The target was a bacterial phosphoribosyltransferase domain-containing protein.

Target sequence: MEDFEVKCSGSKIYFKNREDAAHKLIEILPIEKMRLEDWTVVASSFGGFSIAKIIAKKLDAQFKILFTEKVLAPNNEECEIAIVTESEEVVIHEELARSFDLSLDFIYSKSKYVYESMILNKLSKFRSGERIKDIKDKNILLVDEGLNTGLTMMACIKTAINLGAKSVSVAIPILPNASIQTIESIADDLYYVESLDHFISINYYYNELEEVTFEDIKNIKDK

Starting nanobody, numbered sequentially along the chain: QLQLVESGGGLVQAGGSMRLSCAASGTIFPKAMGWHRQAPGKQRELVARIIIDVTYYDDSVKGRFTISRDNTKNTVYLQMNSLKVEDTAVYYCAAIVGKGLLSVDNVDYWGQGTQVTVSS

Here is the predicted structure of the unmutated complex.
Amino acid sequence: MEDFEVKCSGSKIYFKNREDAAHKLIEILPIEKMRLEDWTVVASSFGGFSIAKIIAKKLDAQFKILFTEKVLAPNNEECEIAIVTESEEVVIHEELARSFDLSLDFIYSKSKYVYESMILNKLSKFRSGERIKDIKDKNILLVDEGLNTGLTMMACIKTAINLGAKSVSVAIPILPNASIQTIESIADDLYYVESLDHFISINYYYNELEEVTFEDIKNIKDK
Amino acid sequence: QLQLVESGGGLVQAGGSMRLSCAASGTIFPKAMGWHRQAPGKQRELVARIIIDVTYYDDSVKGRFTISRDNTKNTVYLQMNSLKVEDTAVYYCAAIVGKGLLSVDNVDYWGQGTQVTVSS
């Protein structure tokens, strides 16, 4: 689907900031029904942390973050060939992996290295070395600030399933139309405010979207 | 609209192996399939499930049991290795077409169950 008149001249701002995005998601979520159920809201990224926290407060639900890391192609820091999560779940971008002629053994070996060098460090600093707990038999709502390729969200969905969740749903302020079917094929419910045919990048659709660091996350948790 | 037909149960000695099969027949393709079990005097519990290629195993069977699915036959398998007396139970095939991940209170279709007895 194309829009000739606005392709070069404009980005449409859908959200003022993360707080605005959270409130707009709350407007479309079945809040009253969910408050009667046992939900845990899980941020799937640092960028989604504050959005997930606001939603969790509205639901009177538990709030957690699931750590992931990108596995990058050799010689190209911009190419995400896989995502690994704190449970060692690996989701591979198969088209990219094939274009770089990468073996599964290589990708899994690199994923293990990324897990040990990056994710374990986050676990040590954030949760005293422990993996995420209390996912089994819970209704899980995964939340992020937006979706690009969907690899990170897919990895988090698969991780929640692998950890024994009772159900896994996704709430995303904005995502590409092309990713909807993929998410819905495995998640129970997908909630979004906006979906776009021509998706550029998440930051184009927010007026303010500052980078969120691990230290930012620790500061919010401590308050 | 969906019928689940289990096979493969029976008696086996501790340390042995057994494979359960569950064929789903009908016009509906289930989103998830899996196995529950119910031991005497206990509640039914989820043993293993598979959604697409994502699996889950109860801690008591992890590393010993393997679930797999053949989508061309709409059949799910449970390979049970290193069986223990504690694995003795009626094993139920379960499927869900709608939403949910096969918790006991969220299953659309159940099989009739097959007895697995592990003797010492």
């Amino acid at each position: 689907m194309e829009d000739f008149e606005v392709k070069c001249s404009g980005s449409k701002i859908y959200f003022k900031n993360r707080e605005d995005a959270a409130h707009k998601l709350i407007e479309i979520l079945p809040i009253e029904k969910m408050r009667l159920e046992d939900w845990t809201v899980v941020a799937s990224s640092f960028g989604g942390f504050s959005i997930a926290k606001i939603i969790a407060k509205k639901l009177d639900a538990q709030f957690k973050i699931l750590f992931t890391e990108k596995v990058l192609a050799p010689n190209n820091e911009e190419c995400e060939i896989a995502i690994v999560t704190e449970s060692e779940e690996v989701v591979i971008h198969e088209e990219l992996a094939r274009s770089f002629d990468l073996s599964l053994d290589f990708i899994y070996s690199k994923s293990k290295y990324v897990y040990e060098s990056m994710i374990l460090n986050k676990l040590s600093k954030f949760r005293s070395g422990e993996r995420i707990k209390d996912i089994k038999d819970k209704n899980i709502l995964l939340v992020d600030e937006g979706l690009n390729t969907g690899l990170t969200m897919m990895a988090c969905i698969k991780t929640a399933i692998n950890l024994g969740a009772k159900s896994v749903s996704v709430a995303i302020p904005i995502l590409p139309n092309a990713s909807i079917q993929t998410i819905e094929s495995i998640a129970d419910d997908l909630y979004y405010v906006e979906s776009l045919d021509h998706f550029i990048s998440i930051n184009y659709y927010y007026n303010e979207l500052e980078e969120v660091t691990f230290e930012d996350i620790k500061n919010i948790k401590d308050k | 609209q969906l019928q689940l037909v289990e096979s493969g149960g029976g008696l086996v000695q501790a340390g042995g192996s057994m494979r359960l099969s569950c064929a789903a027949s009908g016009t509906i393709f289930p989103k998830a399939m899996g196995w529950h079990r119910q031991a005497p005097g206990k509640q039914r519990e989820l043993v293993a499930r598979i959604i697409i290629d994502v699996t889950y195993y109860d801690d008591s069977v992890k590393g010993r049991f393997t679930i797999s699915r053949d989508n061309t036959k709409n059949t799910v398998y449970l390979q049970m290795n290193s069986l223990k007396v504690e694995d003795t139970a009626v094993y139920y095939c379960a499927a869900i077409v709608g939403k949910g991940l096969l918790s006991v209170d969220n299953v659309d279709y159940w099989g009739q169950g097959t007895q697995v007895t592990v003797s010492s």

All structures and changes in binding were computed predictions, and none was checked by experiment.

The first design put histidine in place of Gly100, in the binder's CDR3. By the model, it was far less likely to bind than the starting nanobody, which remained the incumbent, or best design so far. The glycine backbone had hydrogen-bonded to the target's Asp188, whereas the variant could not be placed reliably. The loop may have had little room for a side chain there.

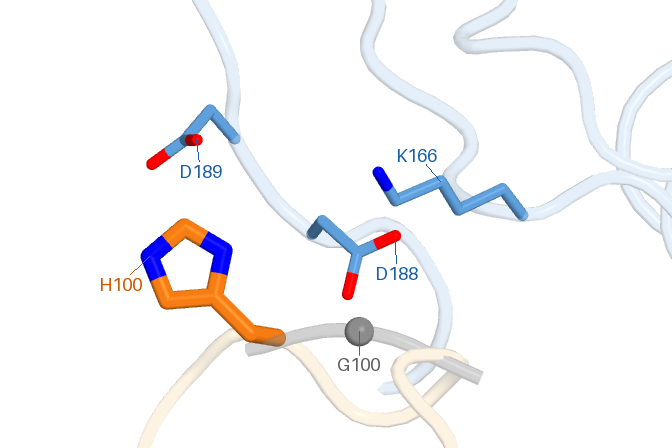
Histidine in place of Gly100, with the old residue gray, the new one orange and the target's Lys166, Asp188 and Asp189 blue. Dashes in these pictures mark polar contacts in a single prediction; the discussion ignores those that don't recur across predictions.

Phenylalanine in place of Tyr56, in CDR2, underperformed in silico and was not kept. Either ring lay against the target's Leu163 and Gly164, so the contacts did not explain the cost of removing the hydroxyl.

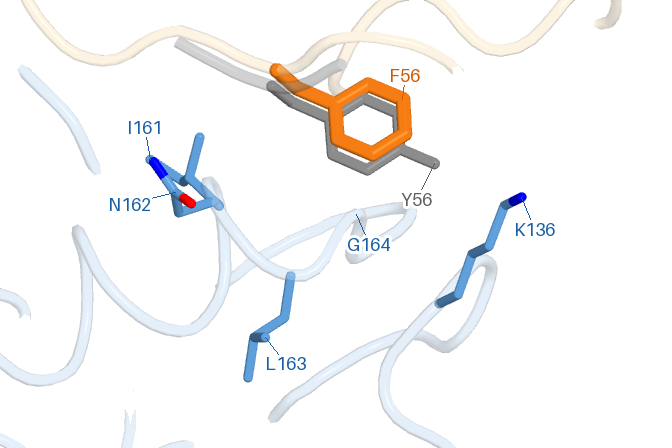
Phenylalanine in place of Tyr56, with the target's Lys136 and Ile161 to Gly164.

Tyrosine in place of Leu101, in CDR3, was predicted to be deleterious, and the incumbent stood. Leucine had rested on the target's Ala165, Lys166 and Ser167, with a backbone-to-backbone hydrogen bond to Lys166. Tyrosine instead met the target's Ile161, Ser167, Val168 and Asp188 and hydrogen-bonded to the Ile186 backbone. The binder's Asp105 also lost its salt bridge to target Lys166, suggesting that the larger ring found new partners at the expense of the loop's hold on that lysine.

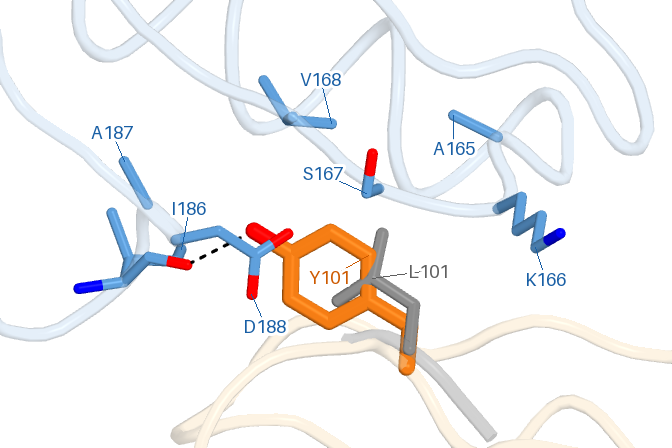
Tyrosine in place of Leu101, with the target's Ala165 to Val168 and Ile186 to Asp188.

The next design combined arginine in place of Lys31, in CDR1, with leucine in place of Ile52, in CDR2. It outperformed the incumbent in silico, and both mutations were carried forward. Arginine kept the lysine's salt bridge to the target's Asp188 and hydrogen bond to the Ala187 backbone, and added a bond to the Ile186 backbone. Leucine touched target Ile186, as isoleucine had. Arginine's branched guanidinium group can reach neighbouring carbonyls together, a plausible source of the gain, although neither mutation was tested alone.

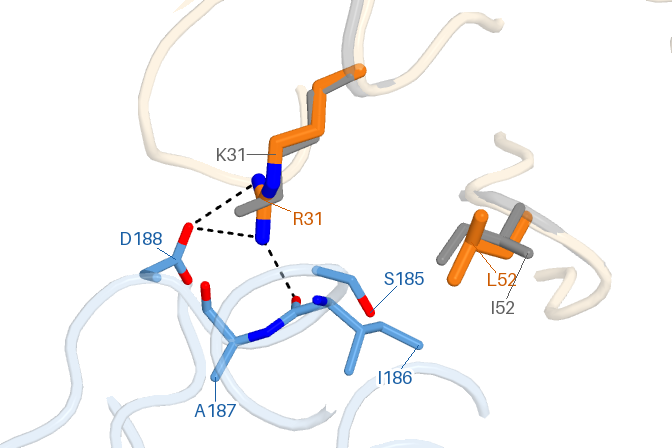
Arginine in place of Lys31 and leucine in place of Ile52, with the target's Ser185 to Asp188.

With tryptophan in place of Arg31 and aspartate in place of Leu101, the model rated binding far less likely, and the pair was dropped. No dependable complex emerged. Tryptophan could not reproduce arginine's salt bridge to target Asp188, and aspartate put a charge where leucine had nestled against the target's Ile161, Lys166 and Ser167. Either could have been responsible.

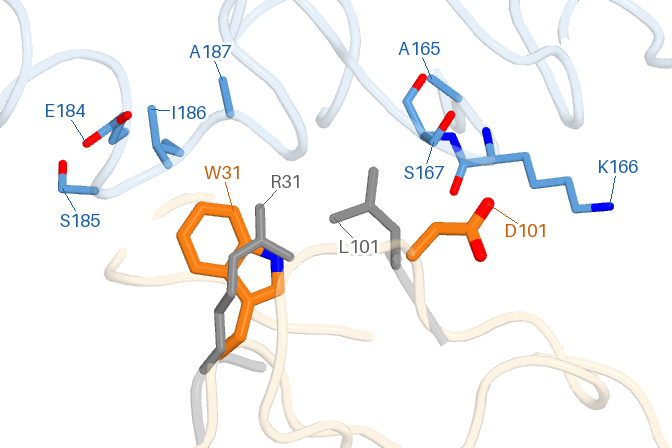
Tryptophan in place of Arg31 and aspartate in place of Leu101, overlaid on the incumbent's pose, with the target's Ala165 to Ser167 and Glu184 to Ala187.

Tyrosine in place of Gly100 was predicted to be strongly deleterious and was set aside. Its backbone still bonded to the target's Asp188, it added contact with Ser167, and the binder's Leu102 reached target Ala165. Elsewhere, however, the binder's Arg31 and Arg49 lost their hydrogen bonds to the target's Ile186 and Ile161 backbones, respectively, and binder Asp58 lost its salt bridge to target Lys136. Accommodating the ring apparently disturbed the wider interface.

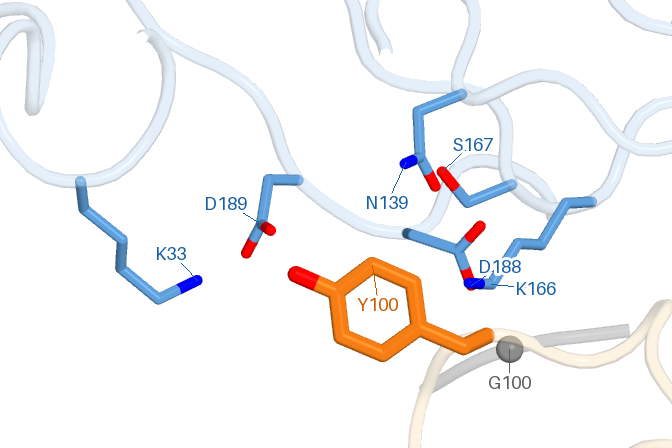
Tyrosine in place of Gly100, with the target's Lys166, Ser167, Asp188 and Asp189.

Leucine in place of Ile51, in CDR2, came together with valine in place of Ile96, in CDR3. The pair was predicted to be beneficial, and this design became the incumbent. Ile51 had touched the target's Ile161 and Ile186, while leucine retained only Ile186. Position 96 had no persistent target contact before or after. The contacts did not account for the gain, and neither mutation could be credited separately.

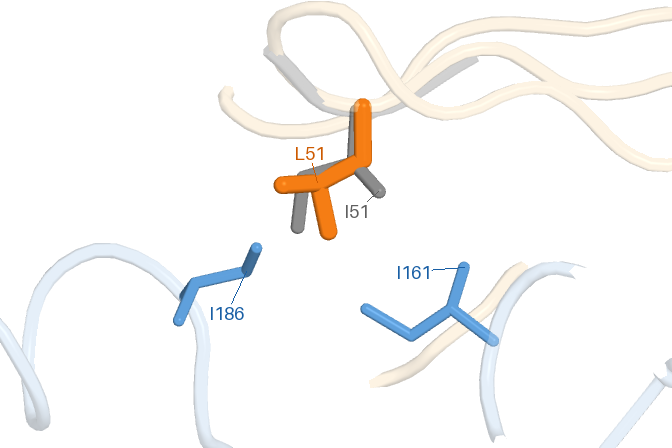
Leucine in place of Ile51, with the target's Ile161 and Ile186.

Glutamate in place of Arg31, with phenylalanine in place of Arg49 in CDR2, underperformed by a wide margin in silico and was discarded. The variant's position on the target was uncertain. Glutamate reversed the charge facing target Asp188, probably causing repulsion. Phenylalanine brought a rigid ring where Arg49 had hydrogen-bonded to the backbone of the target's Ile161 and Ala165, but its share of the loss was unknown.

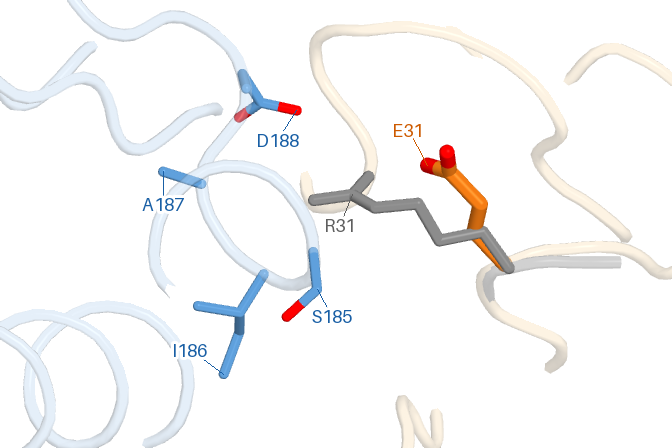
Glutamate in place of Arg31, overlaid on the incumbent's pose, with the target's Ser185 to Asp188.

A design with valine in place of Thr55, in CDR2, and isoleucine in place of Gly100 was much less likely to bind, by the model, and was not adopted. It gave no trustworthy binding mode. The original residues had used their backbones to bond to the target's Asn162 and Asp188, respectively. Crowding at position 100 would fit the histidine and tyrosine results, though valine may have contributed.

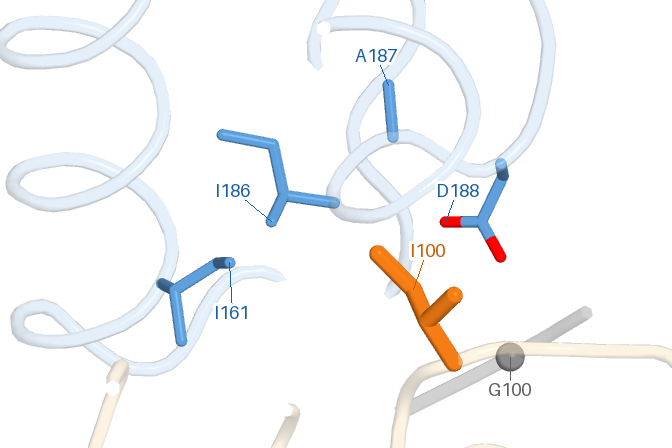
Isoleucine in place of Gly100, with the target's Ile161 and Ile186 to Asp188.

Phenylalanine in place of Tyr56, now with arginine in place of Ser103 in CDR3, was predicted to be highly deleterious, leaving the incumbent unchanged. The model did not settle on a complex. Phenylalanine had already been unfavorable alone. The small serine had sat against the target's Lys166, where a long cationic side chain may have added crowding and repulsion.

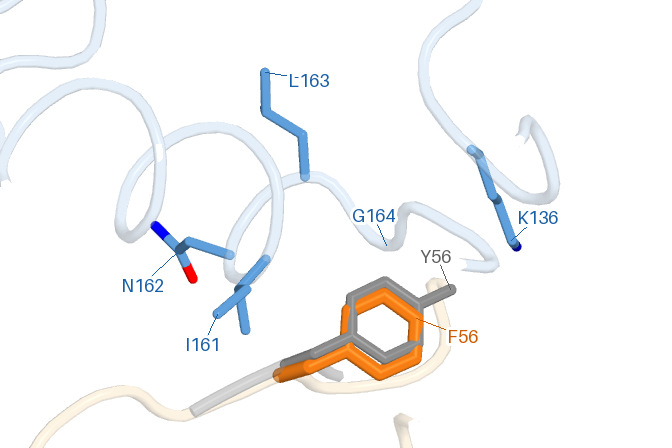
Phenylalanine in place of Tyr56, with the target's Lys136 and Ile161 to Gly164.

Arginine in place of Tyr56 greatly underperformed in silico and was dropped. Its contacts could not be assigned with confidence. A flexible, charged chain was probably a poor substitute for a ring lying over the target's Leu163 and Gly164, particularly with the target's positive Lys136 nearby.

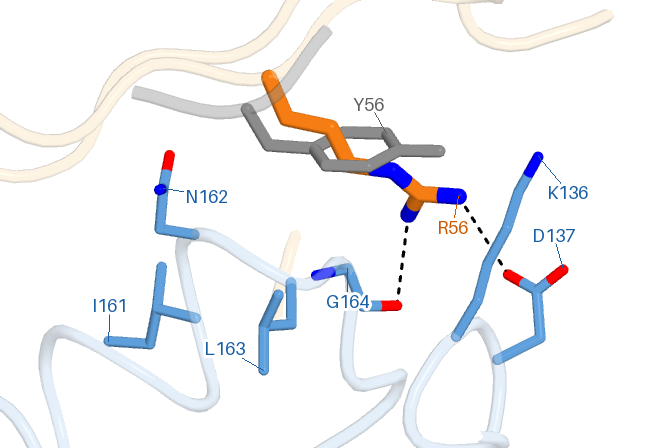
Arginine in place of Tyr56, with the target's Lys136, Asp137 and Ile161 to Gly164.

Tryptophan in place of Tyr56 was predicted to be roughly neutral, so tyrosine stayed. The indole kept contact with the target's Gly164 but not Leu163. Alongside the phenylalanine and arginine results, this suggested that the site suited an aromatic ring bearing a polar group.

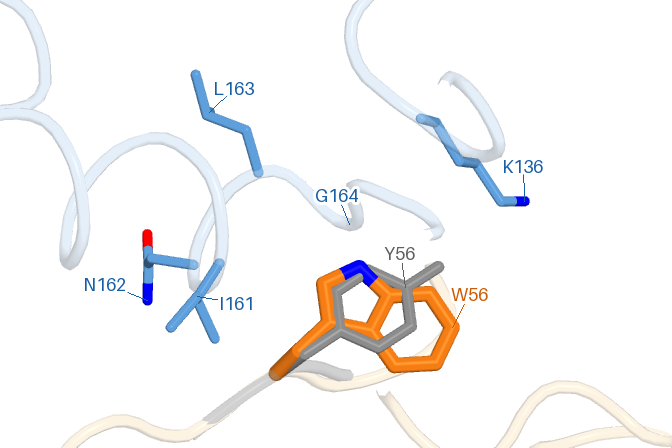
Tryptophan in place of Tyr56, with the target's Lys136 and Ile161 to Gly164.

When methionine in place of Arg31 accompanied tryptophan in place of Tyr56, the model found binding far less likely, and neither was kept. No reliable arrangement was found. Since tryptophan alone had been about neutral, suspicion fell on methionine, which is long but lacks the charge and hydrogen-bond donors that arginine offered the target's Ile186 to Asp188.

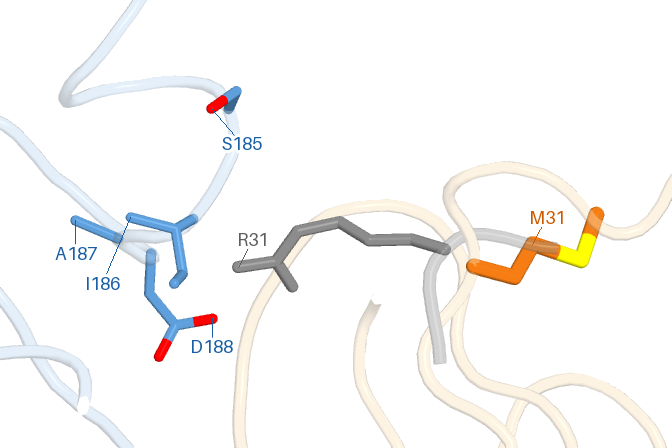
Methionine in place of Arg31, overlaid on the incumbent's pose, with the target's Ser185 to Asp188.

Histidine in place of Arg31 and asparagine in place of Leu101 were together predicted to be severely deleterious, and the incumbent held. The complex was too uncertain to interpret. Histidine, shorter and mostly uncharged, probably paired poorly with target Asp188, while polar asparagine lacked the hydrophobic surface that leucine had presented to the target's Ile161, Lys166 and Ser167. Their effects could not be separated.

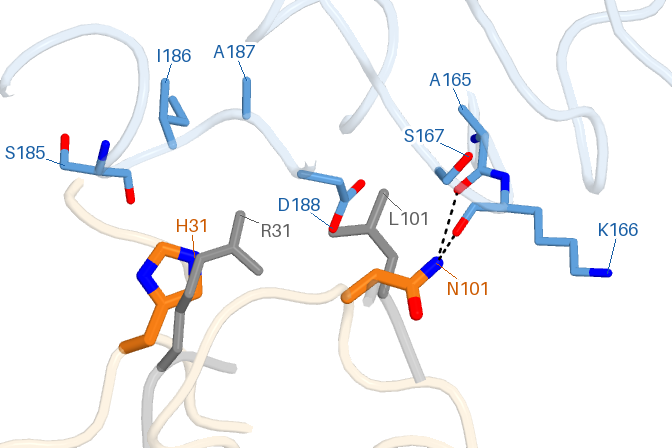
Histidine in place of Arg31 and asparagine in place of Leu101, with the target's Ala165 to Ser167 and Ser185 to Asp188.

Methionine in place of Arg49 outperformed the incumbent in silico and was carried forward. Arginine's hydrogen bonds to the backbone of the target's Ile161 and Ala165 disappeared, methionine only grazed Ile161, and binder Val54 lost contact with target Asn162. In exchange, hydrogen bonds formed from binder Tyr56 to target Lys136, from binder Ser103 to target Asp137, and between the backbones of binder Leu101 and target Lys166. The smaller, neutral side chain may have let the surrounding loops settle more favorably while avoiding the cost of burying a charge.

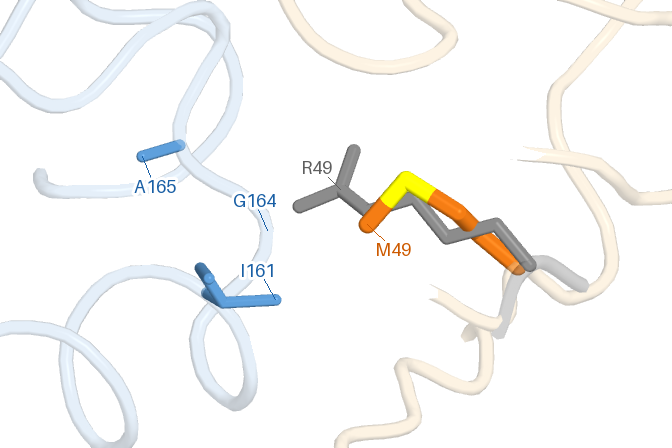
Methionine in place of Arg49, with the target's Ile161, Gly164 and Ala165.

Arginine in place of Met49, with glycine in place of Leu102 in CDR3, was less likely to bind, by the model, and was not retained. Arginine regained its bonds to the target backbone and touched Gly164, and binder Val54 again met target Asn162. However, binder Tyr56 lost its bond to target Lys136, and binder Ser103 lost touch with target Asp137 and Lys166. Position 102 had no lasting target contact in either form. This near reversal pointed to position 49, although glycine could also have loosened the loop.

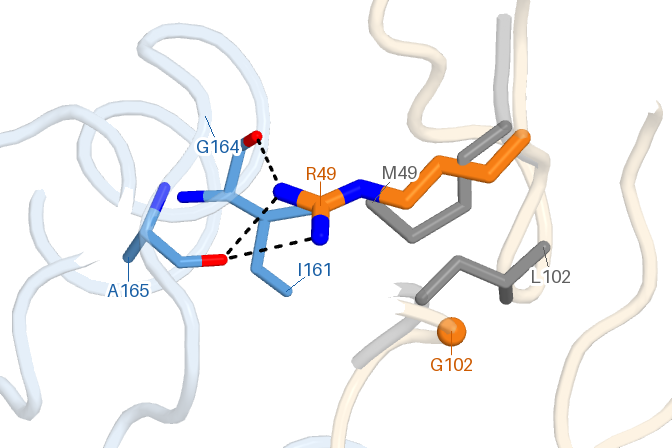
Arginine in place of Met49 and glycine in place of Leu102, with the target's Ile161, Gly164 and Ala165.

Histidine in place of Arg31, paired with threonine in place of Gly100, underperformed heavily in silico and was rejected. The model offered no convincing placement. Both original residues had engaged the target's Asp188, so weakening the charge at one and adding a branched side chain at the other may have undermined the same anchor.

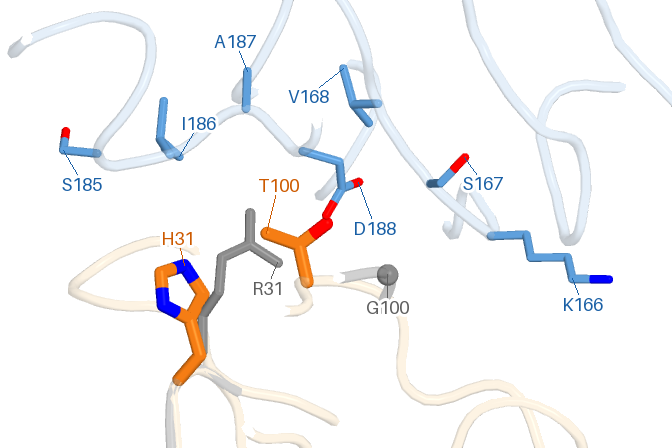
Histidine in place of Arg31 and threonine in place of Gly100, overlaid on the incumbent's pose, with the target's Lys166 to Val168 and Ser185 to Asp188.

The best design overall carried arginine in place of Lys31, methionine in place of Arg49, leucine in place of both Ile51 and Ile52, and valine in place of Ile96. By the model, it was far more likely to bind than the starting nanobody, and its interface was predicted with confidence.

Final sequence: QLQLVESGGGLVQAGGSMRLSCAASGTIFPRAMGWHRQAPGKQRELVAMILLDVTYYDDSVKGRFTISRDNTKNTVYLQMNSLKVEDTAVYYCAAVVGKGLLSVDNVDYWGQGTQVTVSS

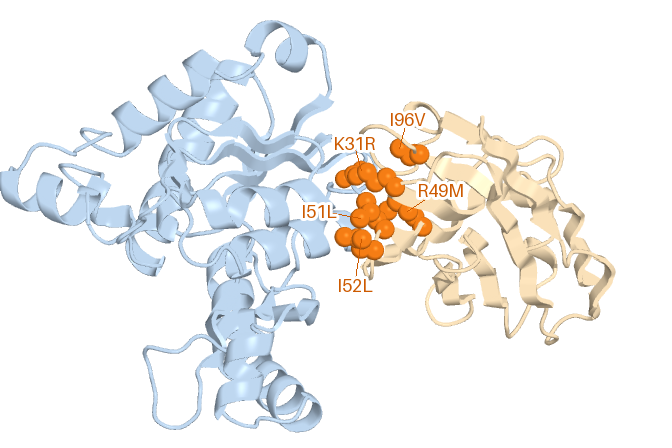
The whole final complex, with the target pale blue, the binder pale orange and the side chains that differ from the start as orange spheres.

The predictions favored a binder that held the target's Ile186 to Asp188 with arginine at position 31 and the backbone of a glycine at 100. They preferred leucine at binder position 101, against the target's Ile161 and Ala165 to Ser167, and tyrosine at 56, over the target's Leu163 and Gly164, with tryptophan tolerated. Methionine suited position 49 better than arginine, despite making less direct contact.

Around these, the modelled interface used aliphatic side chains at binder positions 51, 52 and 54 to cover the target's helical Ile186 and Ile161. The binder's Asp53, Asp58 and Asp105 paired with the target's Lys158, Lys136 and Lys166, respectively, and binder Lys99 with target Asp189. Hydrogen bonds joined the binder's Thr55, Ser103 and Asn106 to the target's Asn162, Asp137 and Lys166. None of these supporting positions was tested alone.

The predictions argued against any side chain tried at binder position 100, phenylalanine or arginine at 56, and tyrosine at 101. On the less direct evidence of paired mutations, they also disfavored small polar residues at 101 and giving up the positive charge at 31.